An exposed patch rich in arginine is an awkward thing to bind: its long, charged side chains are comfortable in water, and a partner has to compensate for the solvation it takes away. The site here, on a bacterial helix-turn-helix transcriptional regulator, mixes such arginines with a lysine, a glutamate, several serines and a little nonpolar surface. The binder is a nanobody.

The target sequence is: MESYLDIERLASLVRKKRGSRGLRETATDIGNVSPSTLSRVESGKMPDMETFVALCNWLQVPPAELFRTSKEEQLDTPEAIAIQLRADKNLDPAIANALASLVKAAYRDLSQNDGELKQDP

The starting nanobody is: QVKLQESGGGLVQPGGSLRLSCASSVPLSILRDVGWYRQAPGKQRELVAGISIDGDIDYADSVKGRFTISRDDAKNTVFLQMNSLTTEDTAVYYCNAFLKDPEDDDDYWGQGTQVTVSS

The predicted pose of the binder on its target:
Amino acid sequence: MESYLDIERLASLVRKKRGSRGLRETATDIGNVSPSTLSRVESGKMPDMETFVALCNWLQVPPAELFRTSKEEQLDTPEAIAIQLRADKNLDPAIANALASLVKAAYRDLSQNDGELKQDP
Amino acid sequence: QVKLQESGGGLVQPGGSLRLSCASSVPLSILRDVGWYRQAPGKQRELVAGISIDGDIDYADSVKGRFTISRDDAKNTVFLQMNSLTTEDTAVYYCNAFLKDPEDDDDYWGQGTQVTVSS
């Protein structure tokens, strides 16, 4: 996940939505996120999957919008991303497959003009 | 490594005031945020107030307007001024802090101080 999650964009969105509100009250509003975890994400530390999902729900941002797309691939963006995820030696193959399916579902939803990102392809 | 010690609890009548202190073994400048939580018997621990190094402040809705959190960097101490106390404020009050360093994912807790509001 690390190489394709745009942590700087996530951190920026979190900082903007929290604004000058306290870390502890904000973490309570998000749910399942500690104030220290919230602070670490705002500082650019990669969250775990549970934290990432909680933040996306709170931000009301589809998770797919927070992944970087390779600009060097010009044939099939969802497939290029899936290939790079499967090549990441730090990912469990099952996790890489789940992330690839998430990305493909996001691009499918773009062709329909509607819908939220689904975890199943 | 970080030690937090609460003081200032005790018995007070409804409508009274208390000031709690949380003394830190380290400079407050290395703490990202210091907060107060409380736990009444049979209840879950709940946020009371928090203050960040940047000056951002949290208050639980139930204490807004009655409690004031503040910090004194020279004394390495965070204070909770509690006014207009009611019996519903009876609890053990805990201080909590975490570091600015994002590589440290630990929270640090004090041992707690009892506040009892009773006629």
């Amino acid at each position: 996940m690390e190489s394709y999650l745009d942590i700087e964009r996530l951190a920026s969105l979190v900082r903007k939505k929290r604004g000058s509100r306290g870390l502890r009250e904000t973490a309570t509003d998000i749910g399942n996120v500690s104030p220290s975890t919230l602070s670490r994400v705002e500082s650019g530390k990669m969250p775990d999957m549970e934290t990432f999902v909680a933040l996306c729900n709170w931000l009301q941002v589809p998770p797919a919008e927070l992944f970087r797309t390779s600009k060097e691939e010009q044939l099939d963006t969802p497939e290029a991303i899936a290939i790079q995820l499967r090549a990441d030696k730090n990912l469990d193959p099952a996790i890489a497959n789940a992330l690839a399916s998430l990305v493909k579902a996001a691009y499918r939803d773009l062709s329909q003009n509607d819908g939220e990102l689904k975890q199943d392809p | 490594q970080v030690k937090l010690q609460e003081s200032g609890g005790g018995l007070v009548q409804p409508g009274g005031s208390l000031r709690l202190s949380c003394a830190s073994s380290v400079p407050l400048s290395i703490l990202r945020d210091v907060g107060w939580y409380r736990q009444a018997p049979g209840k879950q621990r709940e946020l009371v107030a928090g203050i960040s190094i940047d000056g951002d402040i949290d208050y639980a809705d139930s204490v807004k307007g009655r409690f004031t959190i503040s910090r004194d960097d020279a004394k390495n101490t965070v204070f909770l001024q509690m006014n207009s106390l009611t019996t519903e404020d009876t609890a053990v009050y805990y201080c909590n802090a975490f570091l600015k360093d994002p590589e440290d994912d630990d929270d640090y807790w004090g041992q707690g101080t009892q506040v009892t509001v009773s006629s």

Numbering runs sequentially along each chain and follows no antibody scheme. Every effect described comes from a computed assessment of a predicted interface, so neither structures nor outcomes are measurements.

In the starting model, the binder's D33, Y37, L47, D58 and N96 gather around target R24. CDR2 also reaches target R18, while CDR3 lies along the target from P35 to K45. This design is the initial running best, and each step makes its replacements in the running best of the moment.

Step 1 is D105→N + D107→V in CDR3, where D105 rests against target R40 and D107 hydrogen-bonds to target S36. The predicted effect is strongly negative, and no reliable bound arrangement emerges. Two negative charges disappear beside a basic surface, and valine cannot keep the side-chain hydrogen bond, but either replacement could be responsible.

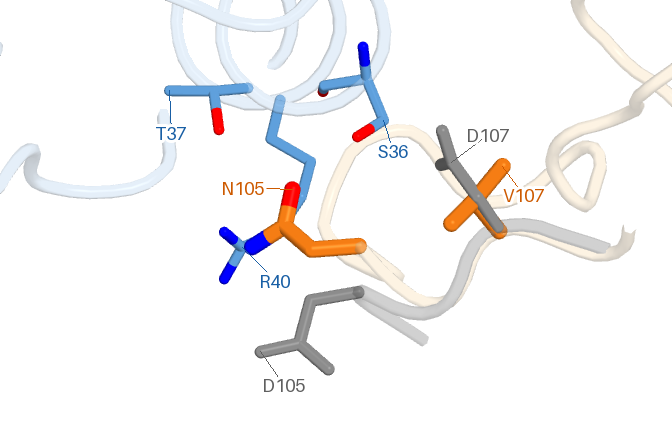
D105→N + D107→V, overlaid on the earlier pose near target S36, T37 and R40, with old side chains gray, new ones orange and target residues blue. Each close-up shows one of several predicted models, with close polar atoms joined by dashes; only those that persist from model to model count as bonds in the text.

Step 2, D56→T, changes the CDR2 aspartate that forms a salt bridge with target R18 and lies against target S20. The variant is expected to be a much weaker binder. Its placement is uncertain, plausibly because a neutral threonine cannot replace the ion pair.

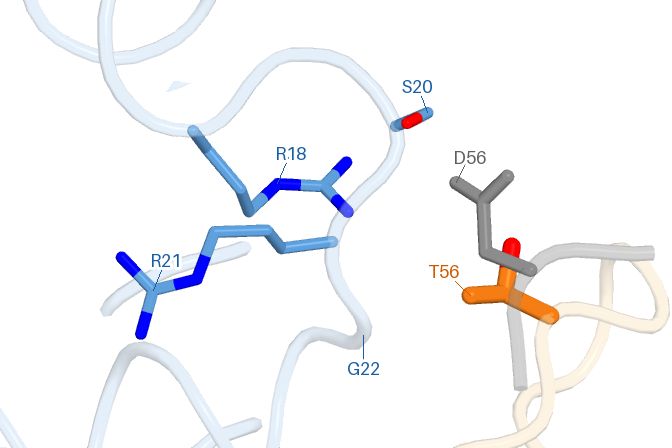
D56→T beside target R18, S20, R21 and G22.

Step 3 combines G35→K + D58→S. The binder's G35 only grazes target R24, whereas D58 lies over target G22, R24 and E25 and hydrogen-bonds to the backbone of the latter two. The pair is expected to hurt badly, leaving no dependable model of the complex. Lysine would bring bulk and positive charge toward an arginine, and serine may be too short to reach that backbone.

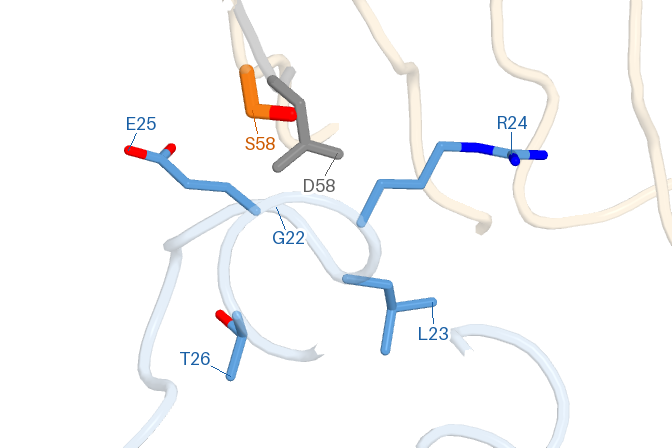
D58→S, overlaid on the earlier pose, with target G22 through T26.

In step 4, G50→S adds a small side chain to a CDR2 glycine in slight contact with target R24. The predicted effect is large and negative. The nanobody can no longer be placed with confidence; I suspect that space around the arginine is tight, or that the backbone here favors glycine.

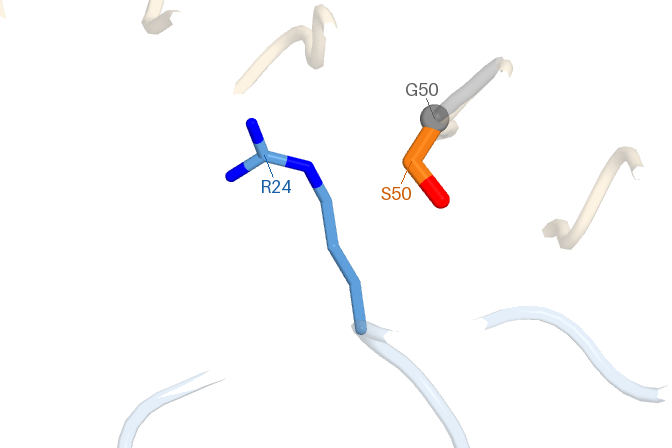
G50→S, overlaid on the earlier pose, next to target R24.

Step 5 is R32→L + F98→L. The binder's R32 touches target L23 and hydrogen-bonds to target S39, though it sits near the like charge of target R18; F98 covers target P35, S36 and S39. A far weaker binder is expected, with no settled pose. Leucine offers neither the arginine's hydrogen bond nor the ring's broad face, and this step cannot separate those losses.

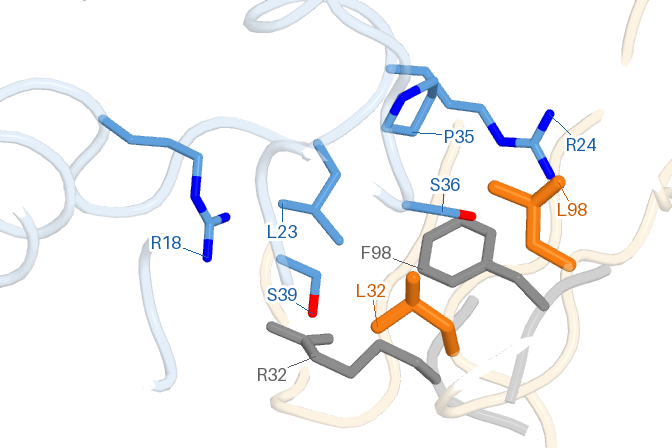
R32→L + F98→L among target R18, L23, R24, P35, S36 and S39.

Step 6, D56→Y, puts an aromatic ring in place of the acid paired with target R18. This is expected to hurt greatly, and the binding geometry becomes unclear. Tyrosine can stack against arginine, but here that possibility apparently does not make up for the charge.

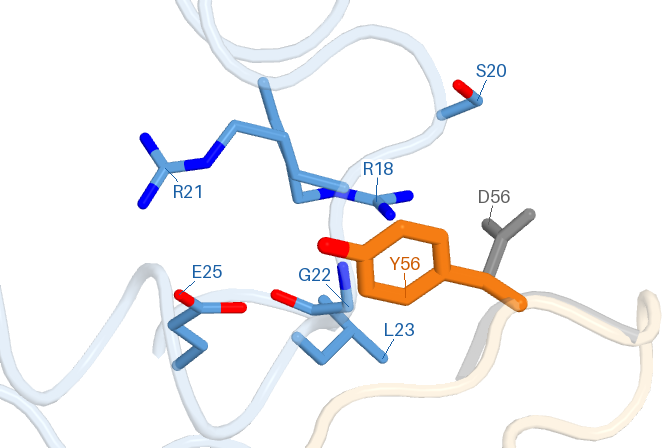
D56→Y, overlaid on the earlier pose, near target R18, S20, R21 and G22.

Step 7 makes R32→P alone, at the CDR1 position touching target L23 and S39. The predicted effect is negative. Proline only brushes those two residues, the hydrogen bond to the serine is gone, and the binder's P102 loses its backbone hydrogen bond to target R40. Any relief of charge repulsion seems outweighed by the lost contacts or by proline's constraint on the loop.

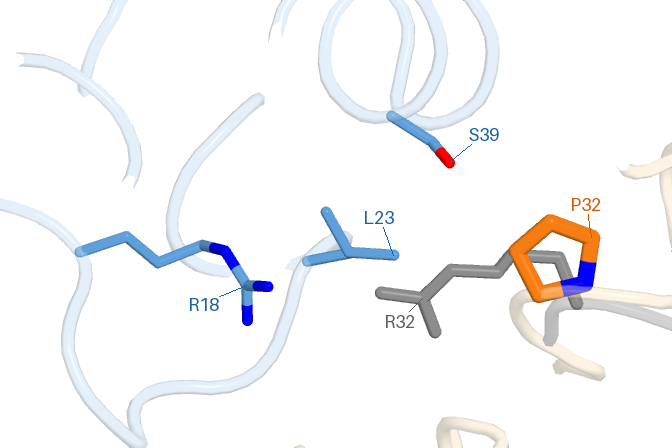
R32→P with target R18, L23 and S39.

Step 8 pairs D33→E + Y59→T. The binder's D33 holds target R24 through a salt bridge, packing and a backbone hydrogen bond, while Y59 just reaches target E25. The result is expected to be a much weaker binder, and it has no trustworthy pose. Glutamate keeps the charge, so its extra length may misplace the carboxylate, although the threonine could also contribute.

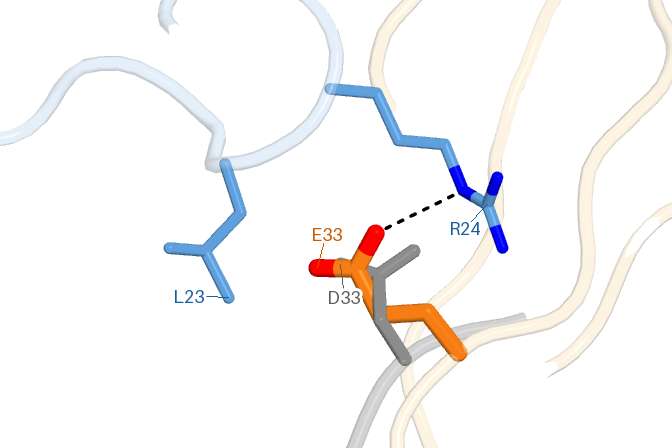
D33→E beside target L23 and R24.

Step 9, D58→Y + N96→T, alters two hydrogen-bonding residues: D58 bonds to the backbone of target R24 and E25, and N96 to target R24. The predicted effect is sharply negative. Tyrosine still lies against both target residues but without hydrogen bonds, and threonine scarcely meets the arginine. The binder also loses the D33 backbone bond to target R24 and the D56 salt bridge to target R18, suggesting that these polar contacts depend on one another.

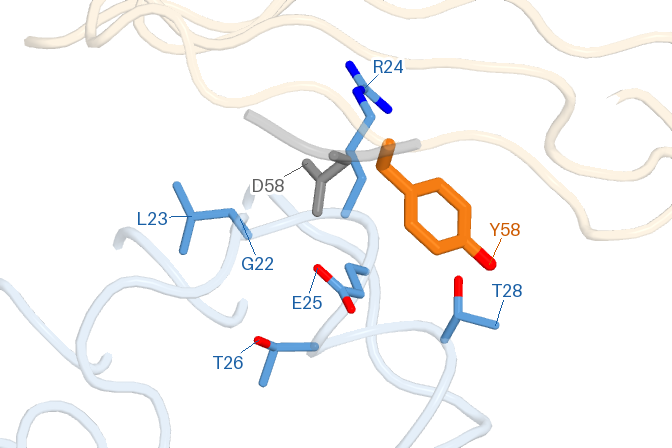
D58→Y with target G22 through T26 and T28.

Step 10, D58→N, swaps that same backbone-binding aspartate for its amide. It is expected to hurt severely, and no convincing complex results. Shape is nearly preserved and repulsion from target E25 should ease, so the likely loss is the carboxylate itself, whose two oxygens can both accept hydrogen bonds from backbone NH groups.

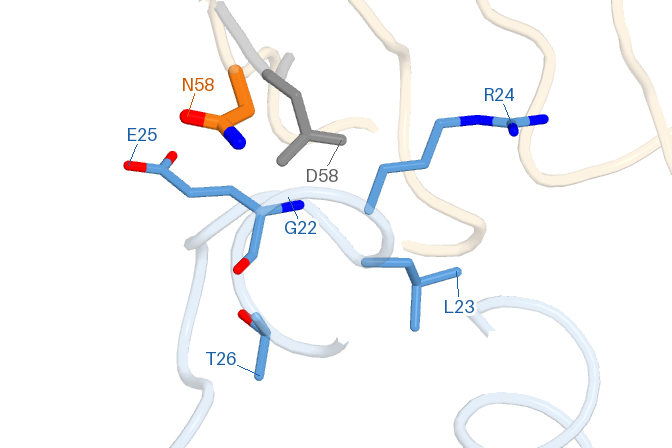
D58→N, overlaid on the earlier pose, along target G22 through T26.

In step 11, D107→Y replaces the hydrogen-bond partner of target S36. The variant is expected to be a far weaker binder, with its position unresolved. A compact acid probably suits this serine better than a bulky ring does, which would also fit the valine in step 1.

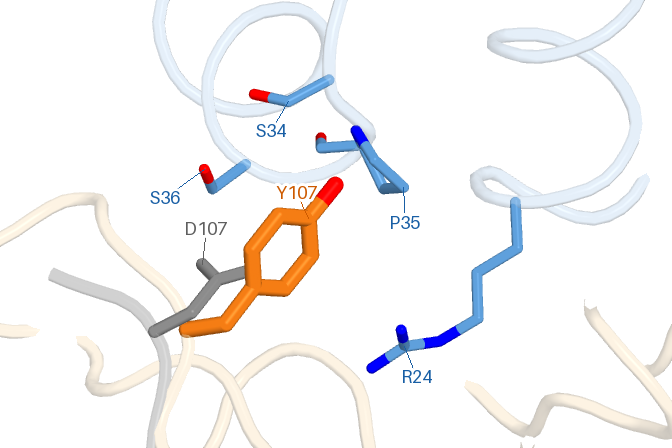
D107→Y, overlaid on the earlier pose, near target R24, S34, P35 and S36.

Step 12, D56→S, substitutes a small hydroxyl for the acid contacting target R18 and S20. The predicted effect is heavily negative, with no reliable pose. Threonine, tyrosine and serine differ in size yet fare alike, which points to the missing charge.

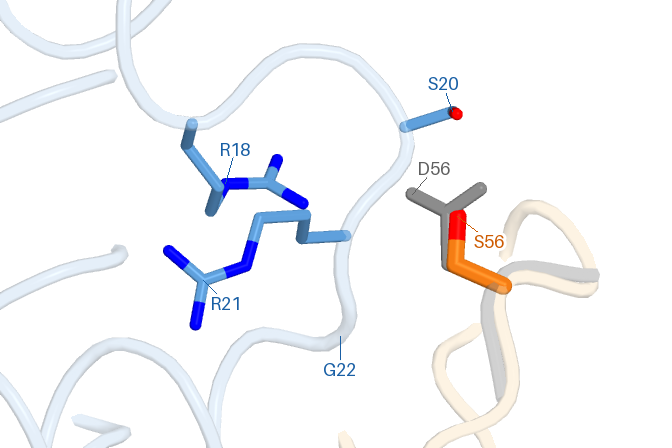
D56→S, overlaid on the earlier pose, beside target R18, S20, R21 and G22.

Step 13 is G50→E + D105→N, changing the glycine at the edge of target R24 and the aspartate against target R40. Together they are expected to hurt a great deal, and the complex is poorly defined. An acid near an arginine looks attractive, but step 4 suggests there may be no room for it. The share due to D105→N remains unknown.

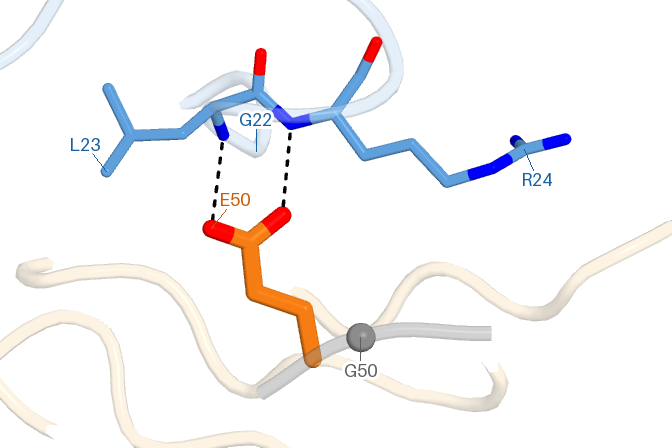
G50→E with target G22, L23 and R24.

Step 14 makes R32→A + D56→E. The binder's R32 contacts target L23 and S39 and lies close to target R18, the salt-bridge partner of D56. The predicted effect is positive, and this design becomes the running best. E56 keeps the bridge and the contact with target S20, while A32 only skims target S39 and the binder's D33 gives up its backbone bond to target R24. Alanine may remove repulsion without proline's rigidity, and glutamate may reach the arginine more comfortably. Neither replacement is tested alone, and both are carried forward.

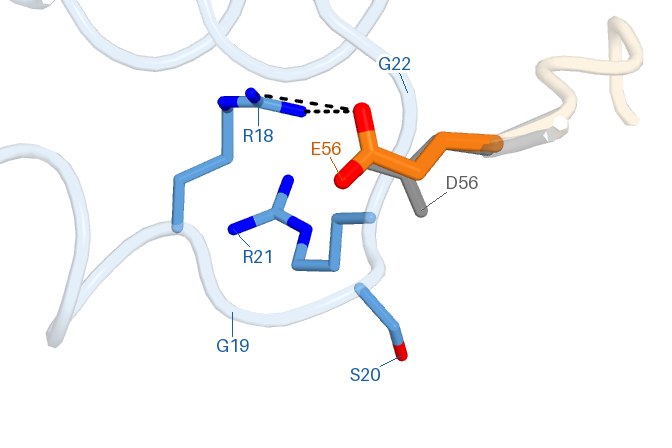
D56→E, with the old binder overlaid on the new pose, beside target R18 through G22.

Step 15 is F98→L, at a ring that now spans target L23, P35, S36 and S39. A much weaker binder is expected, and its placement is unreliable. Since leucine is also hydrophobic, the size and flatness of phenylalanine probably matter. This replacement might have been enough to account for step 5, though the background differs.

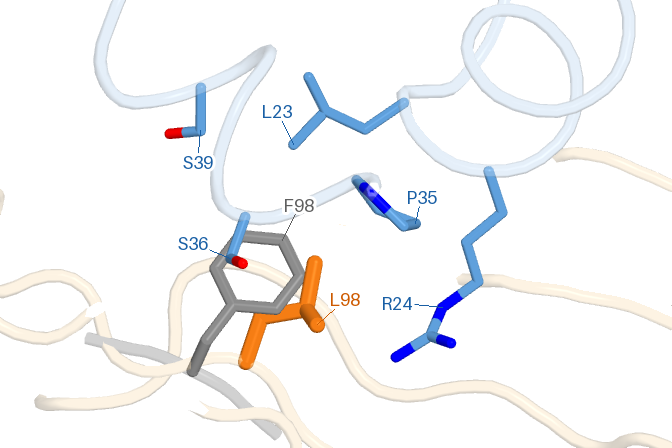
F98→L among target L23, R24, P35, S36 and S39.

Step 16, V34→K + D104→E, involves two marginal contacts, V34 with target R24 and D104 with target R40. The predicted effect is strongly negative, with no credible pose. Such light contacts do not explain it. The valine's position usually faces the core of a nanobody, so lysine might disturb the fold, but that is conjecture.

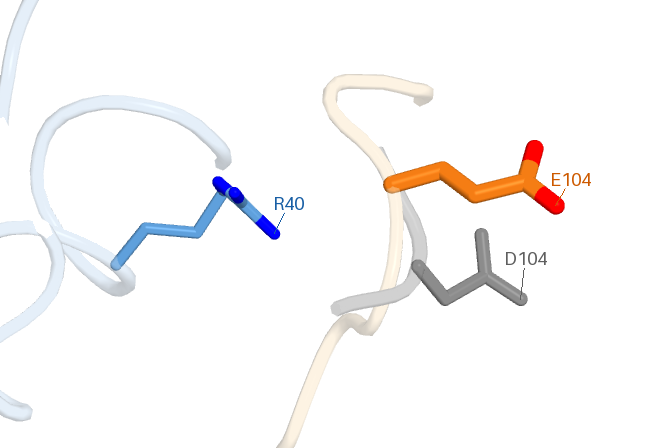
D104→E next to target R40.

Step 17 combines E56→N + F98→L, replacing the acid paired with target R18 and the ring over target L23, P35, S36 and S39. This is expected to hurt considerably, leaving the bound geometry in doubt. F98→L has a large cost by itself, so little can be learned about asparagine, although it removes the charge as the earlier neutral replacements did.

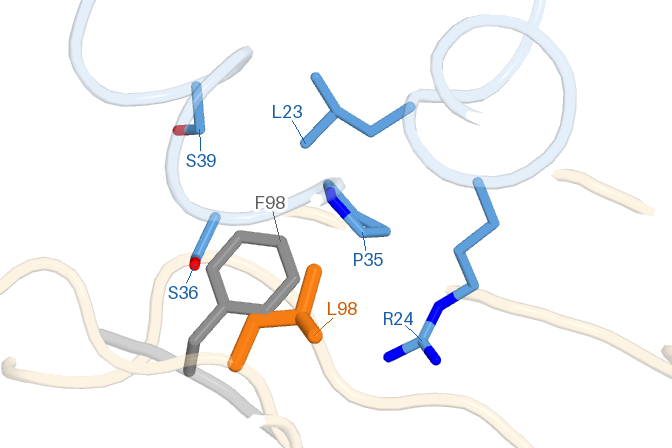
F98→L with target L23, R24, P35, S36 and S39 around it.

Step 18, Y59→E, changes the CDR2 tyrosine that lightly touches target E25. The variant is expected to be a stronger binder and becomes the running best. Glutamate makes similarly faint contact, and the binder's D33 no longer packs against target R24, though their salt bridge remains. The contacts do not explain the gain, especially with an acid placed near another acid; longer-range attraction to the basic site is one possibility.

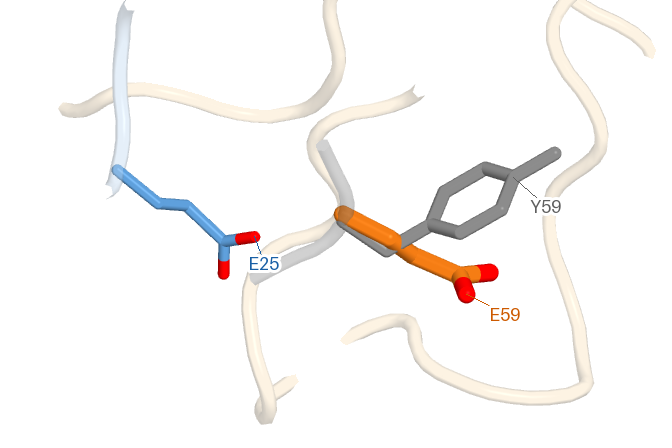
Y59→E beside target E25.

The best design overall carries R32→A + D56→E + Y59→E. It is expected to be a much stronger binder than the start, and its interface is predicted with confidence.

Its sequence is: QVKLQESGGGLVQPGGSLRLSCASSVPLSILADVGWYRQAPGKQRELVAGISIDGEIDEADSVKGRFTISRDDAKNTVFLQMNSLTTEDTAVYYCNAFLKDPEDDDDYWGQGTQVTVSS

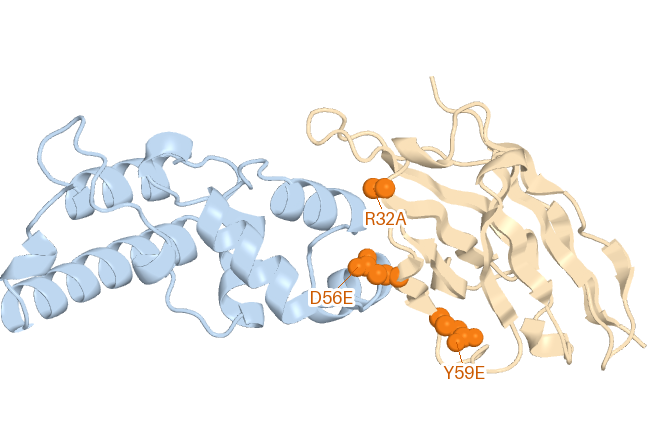
The whole final complex, with the target pale blue, the binder pale orange and the side chains that differ from the start as orange spheres.

The predictions favor a binder with precisely placed acids and one broad aromatic contact. At the center, target R24 forms a salt bridge with the binder's D33, hydrogen-bonds to its Y37 and N96, and rests against its L47. Binder position 58 favors aspartate, which in the final model bonds to the target backbone from L23 to E25. Position 56 needs an acid for target R18, and the best design pairs glutamate there with alanine at 32. Position 98 favors phenylalanine over target L23, P35, S36 and S39, and position 107 favors aspartate for target S36. Toward the rim, the binder's P102 and D105 lie against target R40 and its E103 pairs with target K45, though none of these is tested alone; glutamate is preferred to tyrosine at binder position 59.

The same predictions argue against neutralizing binder positions 56, 58 or 107, trading the ring at 98 for leucine, enlarging G50 or putting proline at 32. Lysine at 34 or 35 and a longer acid at 33 also look unfavorable, on the weaker evidence of paired replacements. Even conservative swaps such as aspartate to asparagine can carry a large predicted cost at this site.